# Fitting a nanobody to a surface of helices and strands

The target, a virulence factor domain-containing protein from a Candidatus Rokubacteria bacterium, posed a problem of mixed chemistry. Its binding site ran across helices and strands, with aromatic and aliphatic side chains lying among acids and arginines. A binder had to cover the oily parts without stripping water from charged groups and leaving them unpaired.

Target sequence: MTDVRATYHVISWRTIPAVVEARDPRETVTRSLSERFHMLIDSAAMQLGLEGSEAYLAEWTRSEPAEREGSAADVADAVARELEERFPEFVARAFTRP

Starting nanobody sequence: EVQLQASGGGFVQPGGSLRLSCAASGYTSLSYELGWFRQAPGKEREFVSAIKHVGFIWTYYADSVKGRFTISRDNSKNTVYLQMNSLRAEDTATYYCAPPFAAYLSQTSSYYGYWGQGTQVTVSS

Predicted structure:
Amino acid sequence: MTDVRATYHVISWRTIPAVVEARDPRETVTRSLSERFHMLIDSAAMQLGLEGSEAYLAEWTRSEPAEREGSAADVADAVARELEERFPEFVARAFTRP
Amino acid sequence: EVQLQASGGGFVQPGGSLRLSCAASGYTSLSYELGWFRQAPGKEREFVSAIKHVGFIWTYYADSVKGRFTISRDNSKNTVYLQMNSLRAEDTATYYCAPPFAAYLSQTSSYYGYWGQGTQVTVSS
Repeated sequence: MTDVRATYHVISWRTIPAVVEARDPRETVTRSLSERFHMLIDSAAMQLGLEGSEAYLAEWTRSEPAEREGSAADVADAVARELEERFPEFVARAFTRP
Repeated sequence: EVQLQASGGGFVQPGGSLRLSCAASGYTSLSYELGWFRQAPGKEREFVSAIKHVGFIWTYYADSVKGRFTISRDNSKNTVYLQMNSLRAEDTATYYCAPPFAAYLSQTSSYYGYWGQGTQVTVSS
């Protein structure tokens, strides 16, 4: 019953995750991370001087596909939860300078 | 699945105006940041304008449209608008609305949930 596998990607702005996409044979599921991740992206972009330009847009990335046991919904929820728990780590990295 | 429907295109003379609309259905969380992109035949899709509203409202524009186009949002309708003034022949294109991150998901180009059909804008005498 629960032997379904899903493929997922994490969509990030620089090092800050924002969206989880997961797919199984029946559906594609998208989960946006909570508002604080999107606000962190705003703050980082503003402090780095990237807002409002192609430089900002060019920093969006999509991870290599990964697989996990579960439906697309279960995998997206699990991955999103794990990322939410790591929020302090992403804050620490968001403003990295040379 | 997210469905973004662009509408409001048409034929207009140079110097004219049009207002495009983008209505989102499905997940409202993807409406944090929505933008307009355009593609002329034989050219790559290019960024036009975007609006982001998480805590503060950010608007941003490609240099080619600054001062002529204005993006806005009506959150009660989950709709984003693009007011296009002082239209020029080079603005002729199919206009698409999408989250800005969709522009850089081209590695799996078969995912069409973001791009929809677009709306044609033709600026000609």

Residues are numbered sequentially along each chain, without an antibody numbering scheme. All structures and binding outcomes here were computed, and none was measured. In each step, a script mutated the best design so far, called the template, within its binding loops, CDR1, CDR2 and CDR3.

## 1. Glu33→Tyr and Val54→Arg

The variant with Glu33→Tyr in CDR1 and Val54→Arg in CDR2 was predicted to bind far less strongly than the starting design. Glu33 had touched and hydrogen-bonded to target Tyr56, while Val54 had rested against target Glu35, His38 and Met39. The variant could not be placed reliably on the target. Both new side chains were larger and may have crowded the interface, but their effects could not be separated. The starting design remained the template.

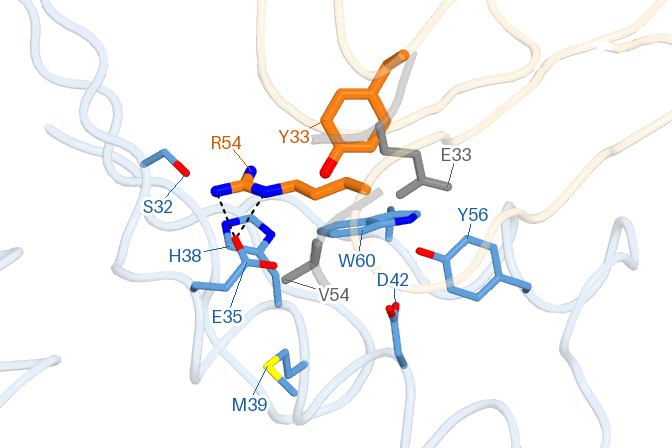
Glu33→Tyr and Val54→Arg, with old side chains in gray, new ones in orange, and target residues including Glu35, His38, Met39 and Tyr56 in blue. The close-ups each come from a single predicted structure, whose polar contacts are dashed; a bond that most other predictions lack is treated as absent in the text.

## 2. Ser31→Thr

Ser31→Thr in CDR1 was about neutral for predicted binding. Neither residue made lasting contact with the target, so the added methyl group presumably had nothing to cover. The template kept serine.

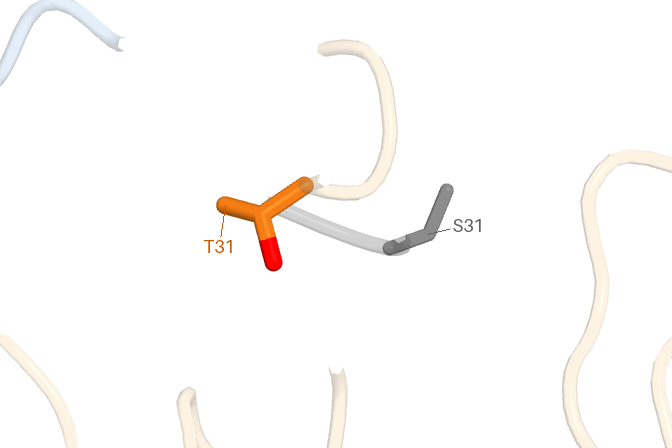
Ser31→Thr, with no target residue near enough to be drawn.

## 3. Trp58→Met

Binding was modelled for Trp58→Met in CDR2, and the mutation hurt it. Tryptophan had spread over target Asp42, Ala45, Met46 and Glu51, whereas methionine reached only Asp42 and Met46. Binder Tyr60 picked up contact with target Glu51, but a slim, flexible chain was apparently a poor substitute for the broad indole ring. Trp58 stayed.

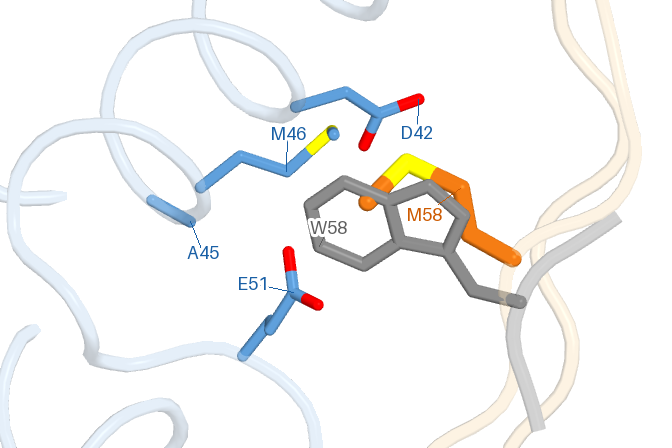
Trp58→Met beside target Asp42, Ala45, Met46 and Glu51.

## 4. Tyr104→Met and Tyr114→Lys

Compared with the template, Tyr104→Met and Tyr114→Lys in CDR3 produced looser predicted binding. Tyr104 had lain against target Leu57 and Ala58, and Tyr114 had hydrogen-bonded to target Glu21. Lysine could in principle pair with that acid, but no dependable model of the complex emerged to show what either new residue did. Both mutations were dropped.

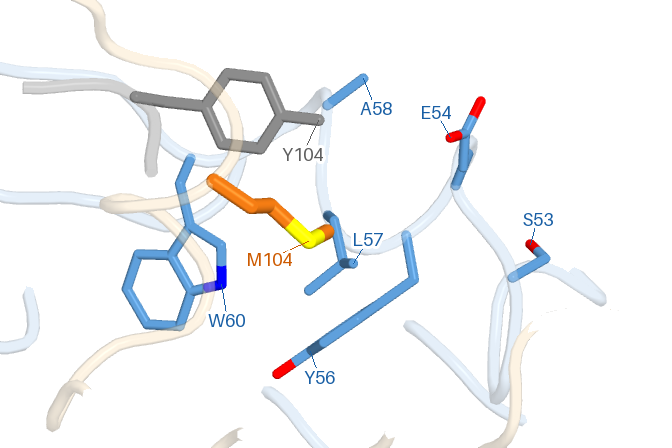
Tyr104→Met near target Leu57, Ala58 and Trp60, with the variant laid onto the template's pose.

## 5. Tyr104→Gln

Given Tyr104→Gln alone, the variant was expected to surpass the template in binding. Glutamine lay against target Trp60, in place of tyrosine's contacts with target Leu57 and Ala58. An amide can rest on an aromatic ring while remaining partly hydrated, which may have suited this spot. Since position 104 needed no ring, suspicion for the previous step fell more on Lys114, although Met104 was never tested alone. Gln104 entered the template.

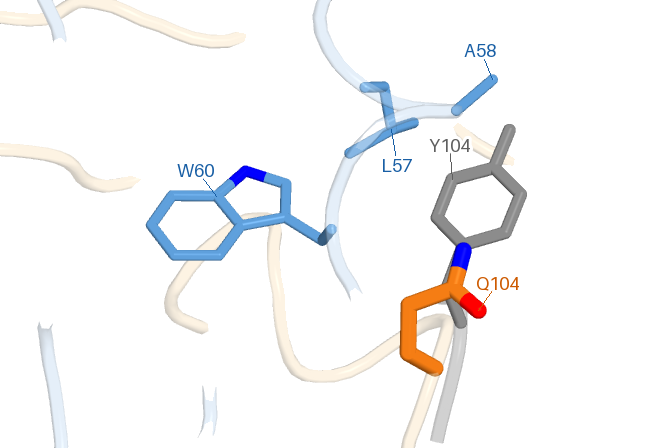
Tyr104→Gln beside target Leu57, Ala58 and Trp60.

## 6. Glu33→Val, Val54→Gly and Phe101→Trp

This step made one mutation in each loop, Glu33→Val, Val54→Gly and Phe101→Trp, and the binder's predicted hold became tighter. Position 33 gave up its hydrogen bond to target Tyr56 for nonpolar contact with target Trp60. Gly54 only grazed target His38 and Asp42, on the helix where valine had rested. Trp101 kept phenylalanine's contacts with target Ile11 and Trp60, left Val19, and extended to Thr61 and Arg62.

Elsewhere, binder Glu1 formed a salt bridge with target Arg23, binder Ala50 met target Leu57, and binder Tyr32 exchanged target Glu35 for Trp60. Binder Tyr60 and Gln104 lost touch with target Gly52 and Trp60, respectively. Smaller residues at 33 and 54 may have let the larger ring at 101 settle in, but the gain could be credited only to the set. All three were carried forward.

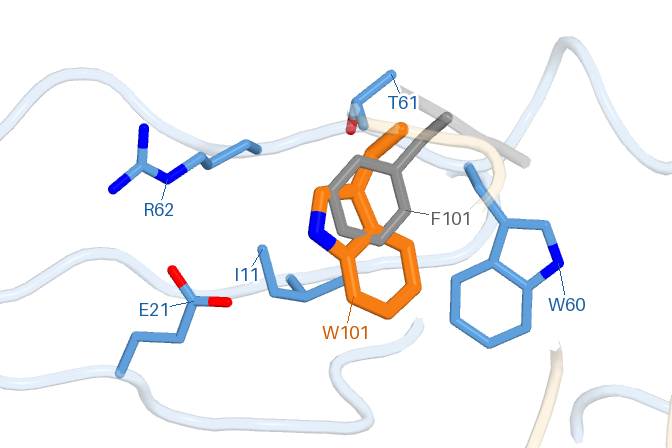
Phe101→Trp among target Ile11, Trp60, Thr61 and Arg62, with the old binder laid onto the new pose.

## 7. Tyr32→Pro

The Tyr32→Pro variant was predicted to bind about as strongly as the template. Proline preserved this CDR1 position's contacts with target His38 and Trp60 and added Val19, while the backbone of binder Gly55 gained a hydrogen bond to target Glu35. A compact ring seemed able to stand in for tyrosine, but the added contacts brought no clear advantage, and Tyr32 remained.

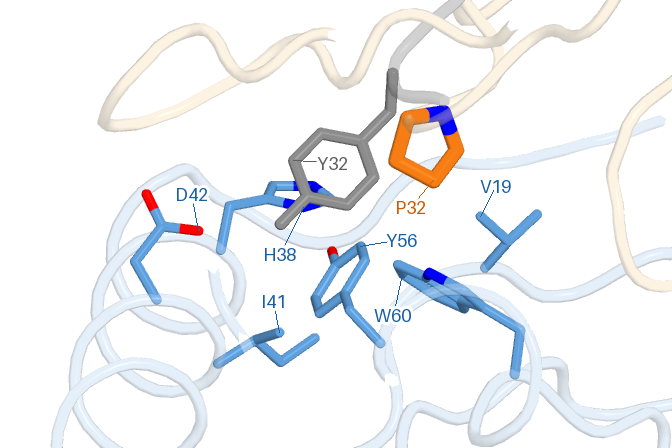
Tyr32→Pro near target Val19, His38 and Trp60.

## 8. Gly55→Leu

Gly55→Leu in CDR2 was unfavorable for predicted binding. Glycine had only brushed target Asp42, whereas leucine pressed against it and made a backbone hydrogen bond to it. However, binder Tyr32 left target Trp60, and binder Tyr60 traded a hydrogen bond to the backbone of target Glu51 for contact with Gly52. Glycine permits backbone shapes that other residues resist, so the local gain may have cost the loop its fit. Gly55 was kept.

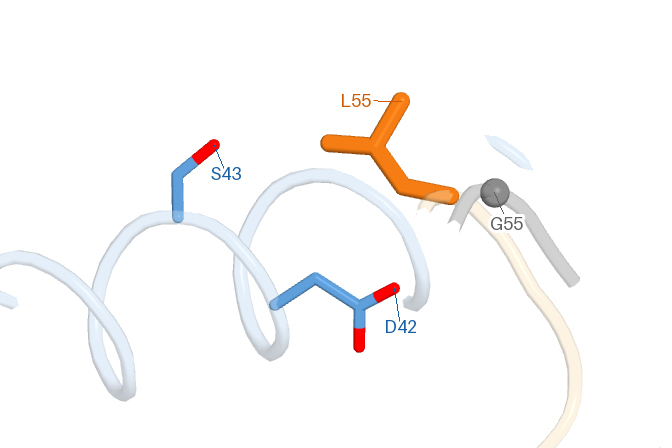
Gly55→Leu beside target Asp42 and Ser43.

## 9. Ala103→Leu

Binding was computed for Ala103→Leu in CDR3, which neither clearly helped nor hurt. Neither side chain engaged the target steadily, so the extra nonpolar surface probably went unused. The salt bridge from binder Glu1 to target Arg23 disappeared, suggesting that it contributed little. The template was unchanged.

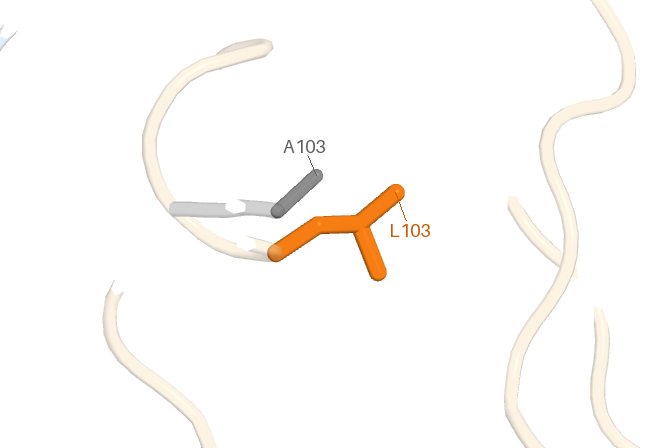
Ala103→Leu, with no target residue close enough to appear.

## 10. Phe56→Trp and Pro100→Leu

Relative to the template, Phe56→Trp in CDR2 and Pro100→Leu in CDR3 produced much looser predicted binding. Position 56 still touched target Met46, but its backbone hydrogen bond to target Asp42 gave way to simple contact. Leu100 reached target Tyr56 and Leu57 as well as proline's partner, Trp60.

The binder shifted. Its Ser31, Trp101 and Leu105 gained contacts, while its Tyr32 and Val33 left target Trp60 and its Glu1 lost the salt bridge. Added bulk or the loss of proline's rigidity may have been responsible, though the contacts alone did not explain so large a drop. Neither mutation was kept.

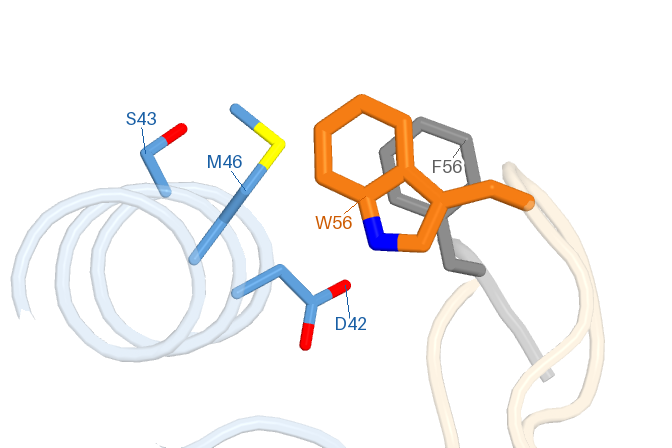
Phe56→Trp beside target Asp42, Ser43 and Met46.

## 11. Ala50→Glu

With Ala50→Glu in CDR2, the variant was expected to fall short of the template in binding. Alanine had sat against target Leu57, while glutamate merely skimmed target Gly52, Ser53, Tyr56 and Leu57. The binder moved, taking its Tyr32 from target Trp60 to Glu35 and Met39, and its Val33 from Trp60 to Tyr56. A longer, charged side chain probably fitted poorly beside a leucine. Ala50 stayed.

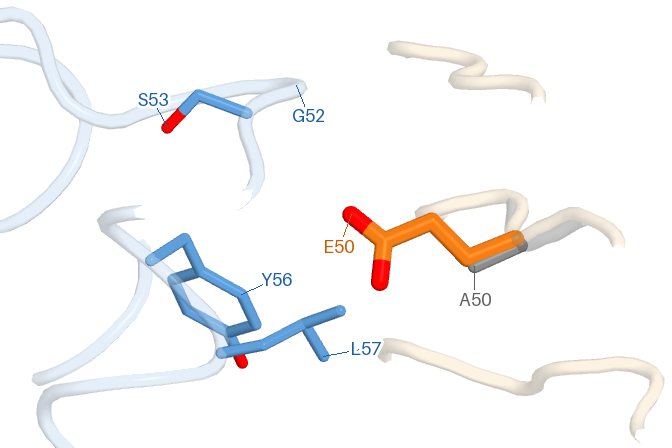
Ala50→Glu near target Gly52, Ser53, Tyr56 and Leu57, with the old binder laid onto the new pose.

## 12. Lys52→Met

The mutation was Lys52→Met in CDR2, and the predicted hold on the target became far looser. Lysine had formed a salt bridge with target Asp42 and leaned on target Tyr56. The variant yielded no trustworthy binding arrangement. Methionine offers similar reach without the charge, so the lost ion pair was the likeliest cause. The template retained Lys52.

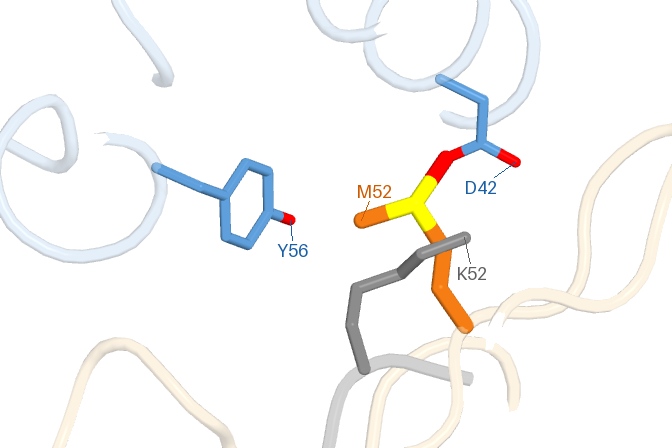
Lys52→Met beside target Asp42 and Tyr56.

## 13. Thr28→Gln, Ser29→Ala and Gly54→Asn

The variant combining Thr28→Gln and Ser29→Ala in CDR1 with Gly54→Asn in CDR2 was predicted to bind far less strongly. Binder position 28 lost its hydrogen bond to the backbone of target Thr30, and position 29 lost a faint contact with target Ser32. Asn54 settled against target His38, while binder Tyr60 again lost its hydrogen bond to target Glu51. The missing hydrogen bonds or renewed bulk at 54 could have mattered, but no single cause was isolated. All three were discarded.

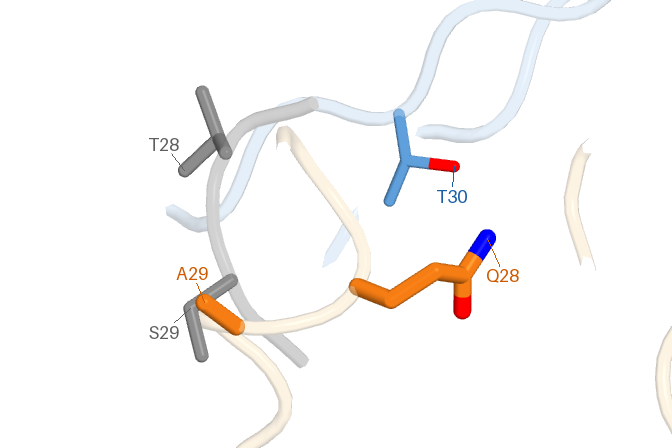
Thr28→Gln and Ser29→Ala near target Thr30, with the old binder laid onto the new pose.

## 14. Thr28→Asn and Leu30→His

Together, Thr28→Asn and Leu30→His in CDR1 were roughly neutral for predicted binding. Asn28 gave up the hydrogen bond to target Thr30 and only brushed target Ser32, while binder position 30 had no steady partner before or after. Losing that bond was therefore unlikely to explain the previous step by itself. Neither mutation was adopted.

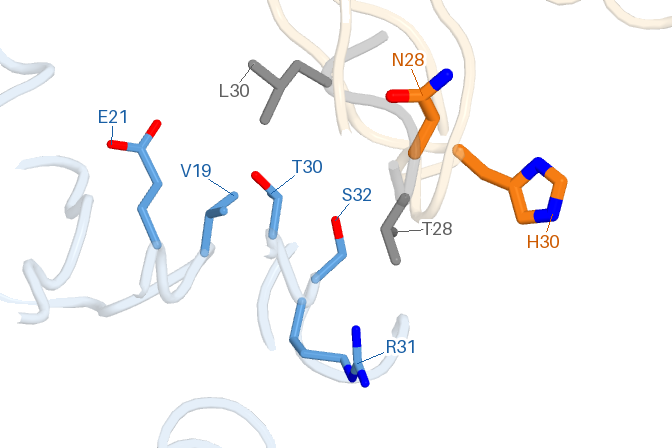
Thr28→Asn and Leu30→His near target Thr30, Arg31 and Ser32.

## 15. Tyr111→Glu

Binding was modelled for Tyr111→Glu in CDR3, which hurt it severely. Tyrosine had lain against target Arg62. An acid might seem a natural partner for arginine, yet the variant could not be positioned with any certainty. The ring may have supplied a packing surface that a strongly hydrated carboxylate could not. The template was left as it was.

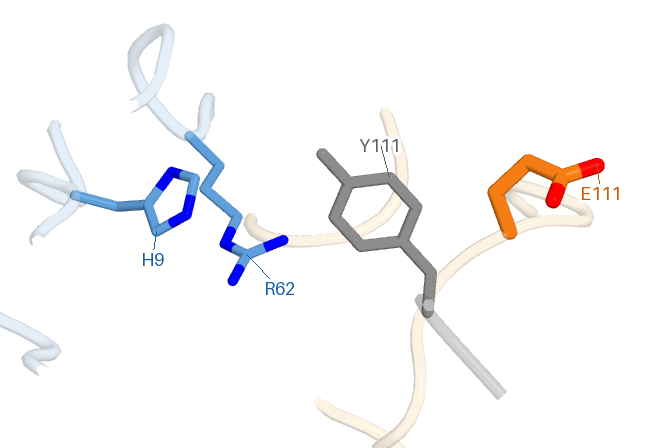
Tyr111→Glu near target His9 and Arg62, with the variant laid onto the template's pose.

## 16. Tyr27→Phe, Val33→Leu and Tyr111→Lys

Set against the template, Tyr27→Phe and Val33→Leu in CDR1, with Tyr111→Lys in CDR3, produced far looser predicted binding. Phe27 lost tyrosine's contact with target Thr28, Leu33 stayed on target Trp60, and Lys111 found no stable partner. Binder Lys52 also left target Tyr56, and binder Glu1 and Tyr60 lost polar links. Repulsion between Lys111 and the target's nearby arginines was plausible, though the other mutations may have shared the blame. None was carried forward.

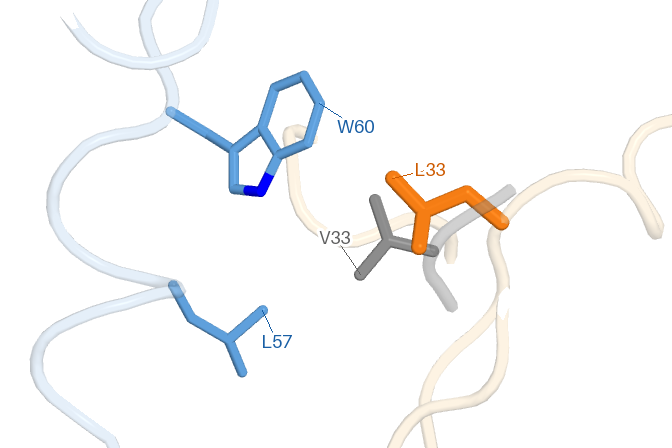
Val33→Leu beside target Leu57 and Trp60.

## 17. Tyr111→Met

Given Tyr111→Met, the variant was expected to roughly equal the template in binding. Methionine left target Arg62 and lightly touched Arg23, while binder Tyr32 gained hydrogen bonds to target Asp42 and the backbone of His38. Position 111 thus appeared able to do without its ring when the replacement was nonpolar. With no clear gain, the template stood.

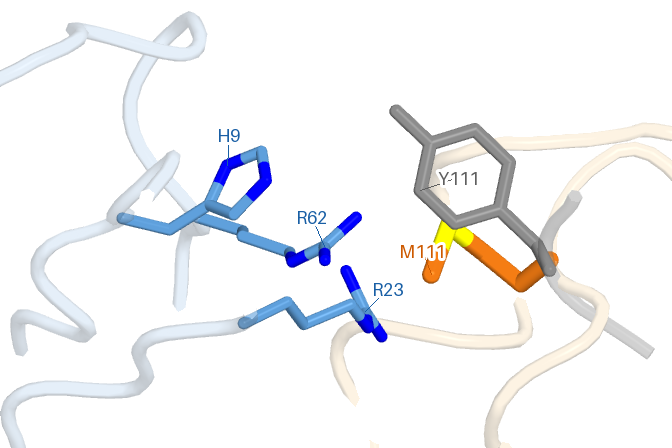
Tyr111→Met near target His9, Arg23 and Arg62.

## 18. Leu105→Phe and Tyr111→Leu

The mutations were Leu105→Phe and Tyr111→Leu in CDR3, and the binder's predicted hold tightened. Leu105 had touched only target Arg62, whereas phenylalanine also covered Ile11 and Thr61. Position 111 moved from target Arg62 to Arg23, and its backbone hydrogen-bonded to target Thr28.

The binder shifted, and its own Thr28 gained hydrogen bonds to target Ser32 and the backbone of Leu33. Binder Tyr32 and Val33 left target Trp60, and binder Glu1 lost its salt bridge. Two residues that had shared one arginine now covered separate patches, which may explain the gain, though neither mutation was tested alone. Both were kept.

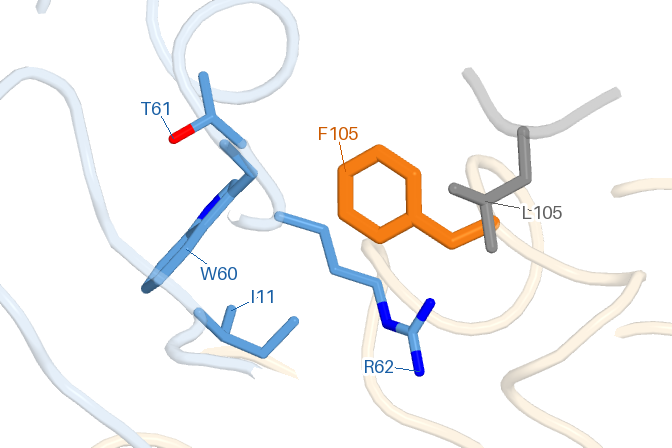
Leu105→Phe among target Ile11, Trp60, Thr61 and Arg62.

## The resulting design

The best design came from step 18 and carried Glu33→Val, Val54→Gly, Phe101→Trp, Tyr104→Gln, Leu105→Phe and Tyr111→Leu. It was predicted to bind far better than the starting nanobody, and its interface was modelled with confidence.

Final sequence: EVQLQASGGGFVQPGGSLRLSCAASGYTSLSYVLGWFRQAPGKEREFVSAIKHGGFIWTYYADSVKGRFTISRDNSKNTVYLQMNSLRAEDTATYYCAPPWAAQFSQTSSLYGYWGQGTQVTVSS

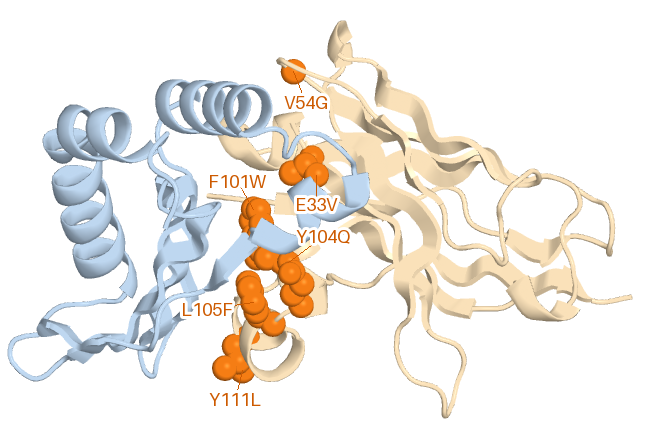
The whole final complex, with the target in pale blue, the binder in pale orange and the side chains that differ from the start as orange spheres.

## What this target wants from a binder

Along the target's helices, the predictions favored a positive charge at binder position 52, paired with target Asp42, and aromatic residues nearby. In the final model, binder Phe56 covered target Ala45 and Met46, Trp58 lay on target Tyr56 and Leu57, and Tyr60 hydrogen-bonded to target Glu54. Small residues were preferred at binder positions 50 and 55, while Val33 and Gly54 were supported only as part of a set with Trp101.

Across the strands, the predictions favored designs with large aromatics at binder positions 101 and 105, together covering target Ile11, Val19 and Trp60 through Arg62. Glutamine was preferred to tyrosine at binder position 104, and position 111 suited an uncharged, largely nonpolar side chain. Hydrogen bonds from binder Tyr27 and Tyr32 to target Glu35, and from binder Tyr114 to target Glu21, gave those acids polar partners.

The predictions argued against removing the binder's charge at 52, placing an acid at 50 or a charge at 111, slimming Trp58, and enlarging Gly55. Less certainly, because the mutations came in groups, they also disfavored added bulk at 33, 54, 56 and 100. Enlarging residues that did not reach the target, as at 31 and 103, brought no predicted benefit.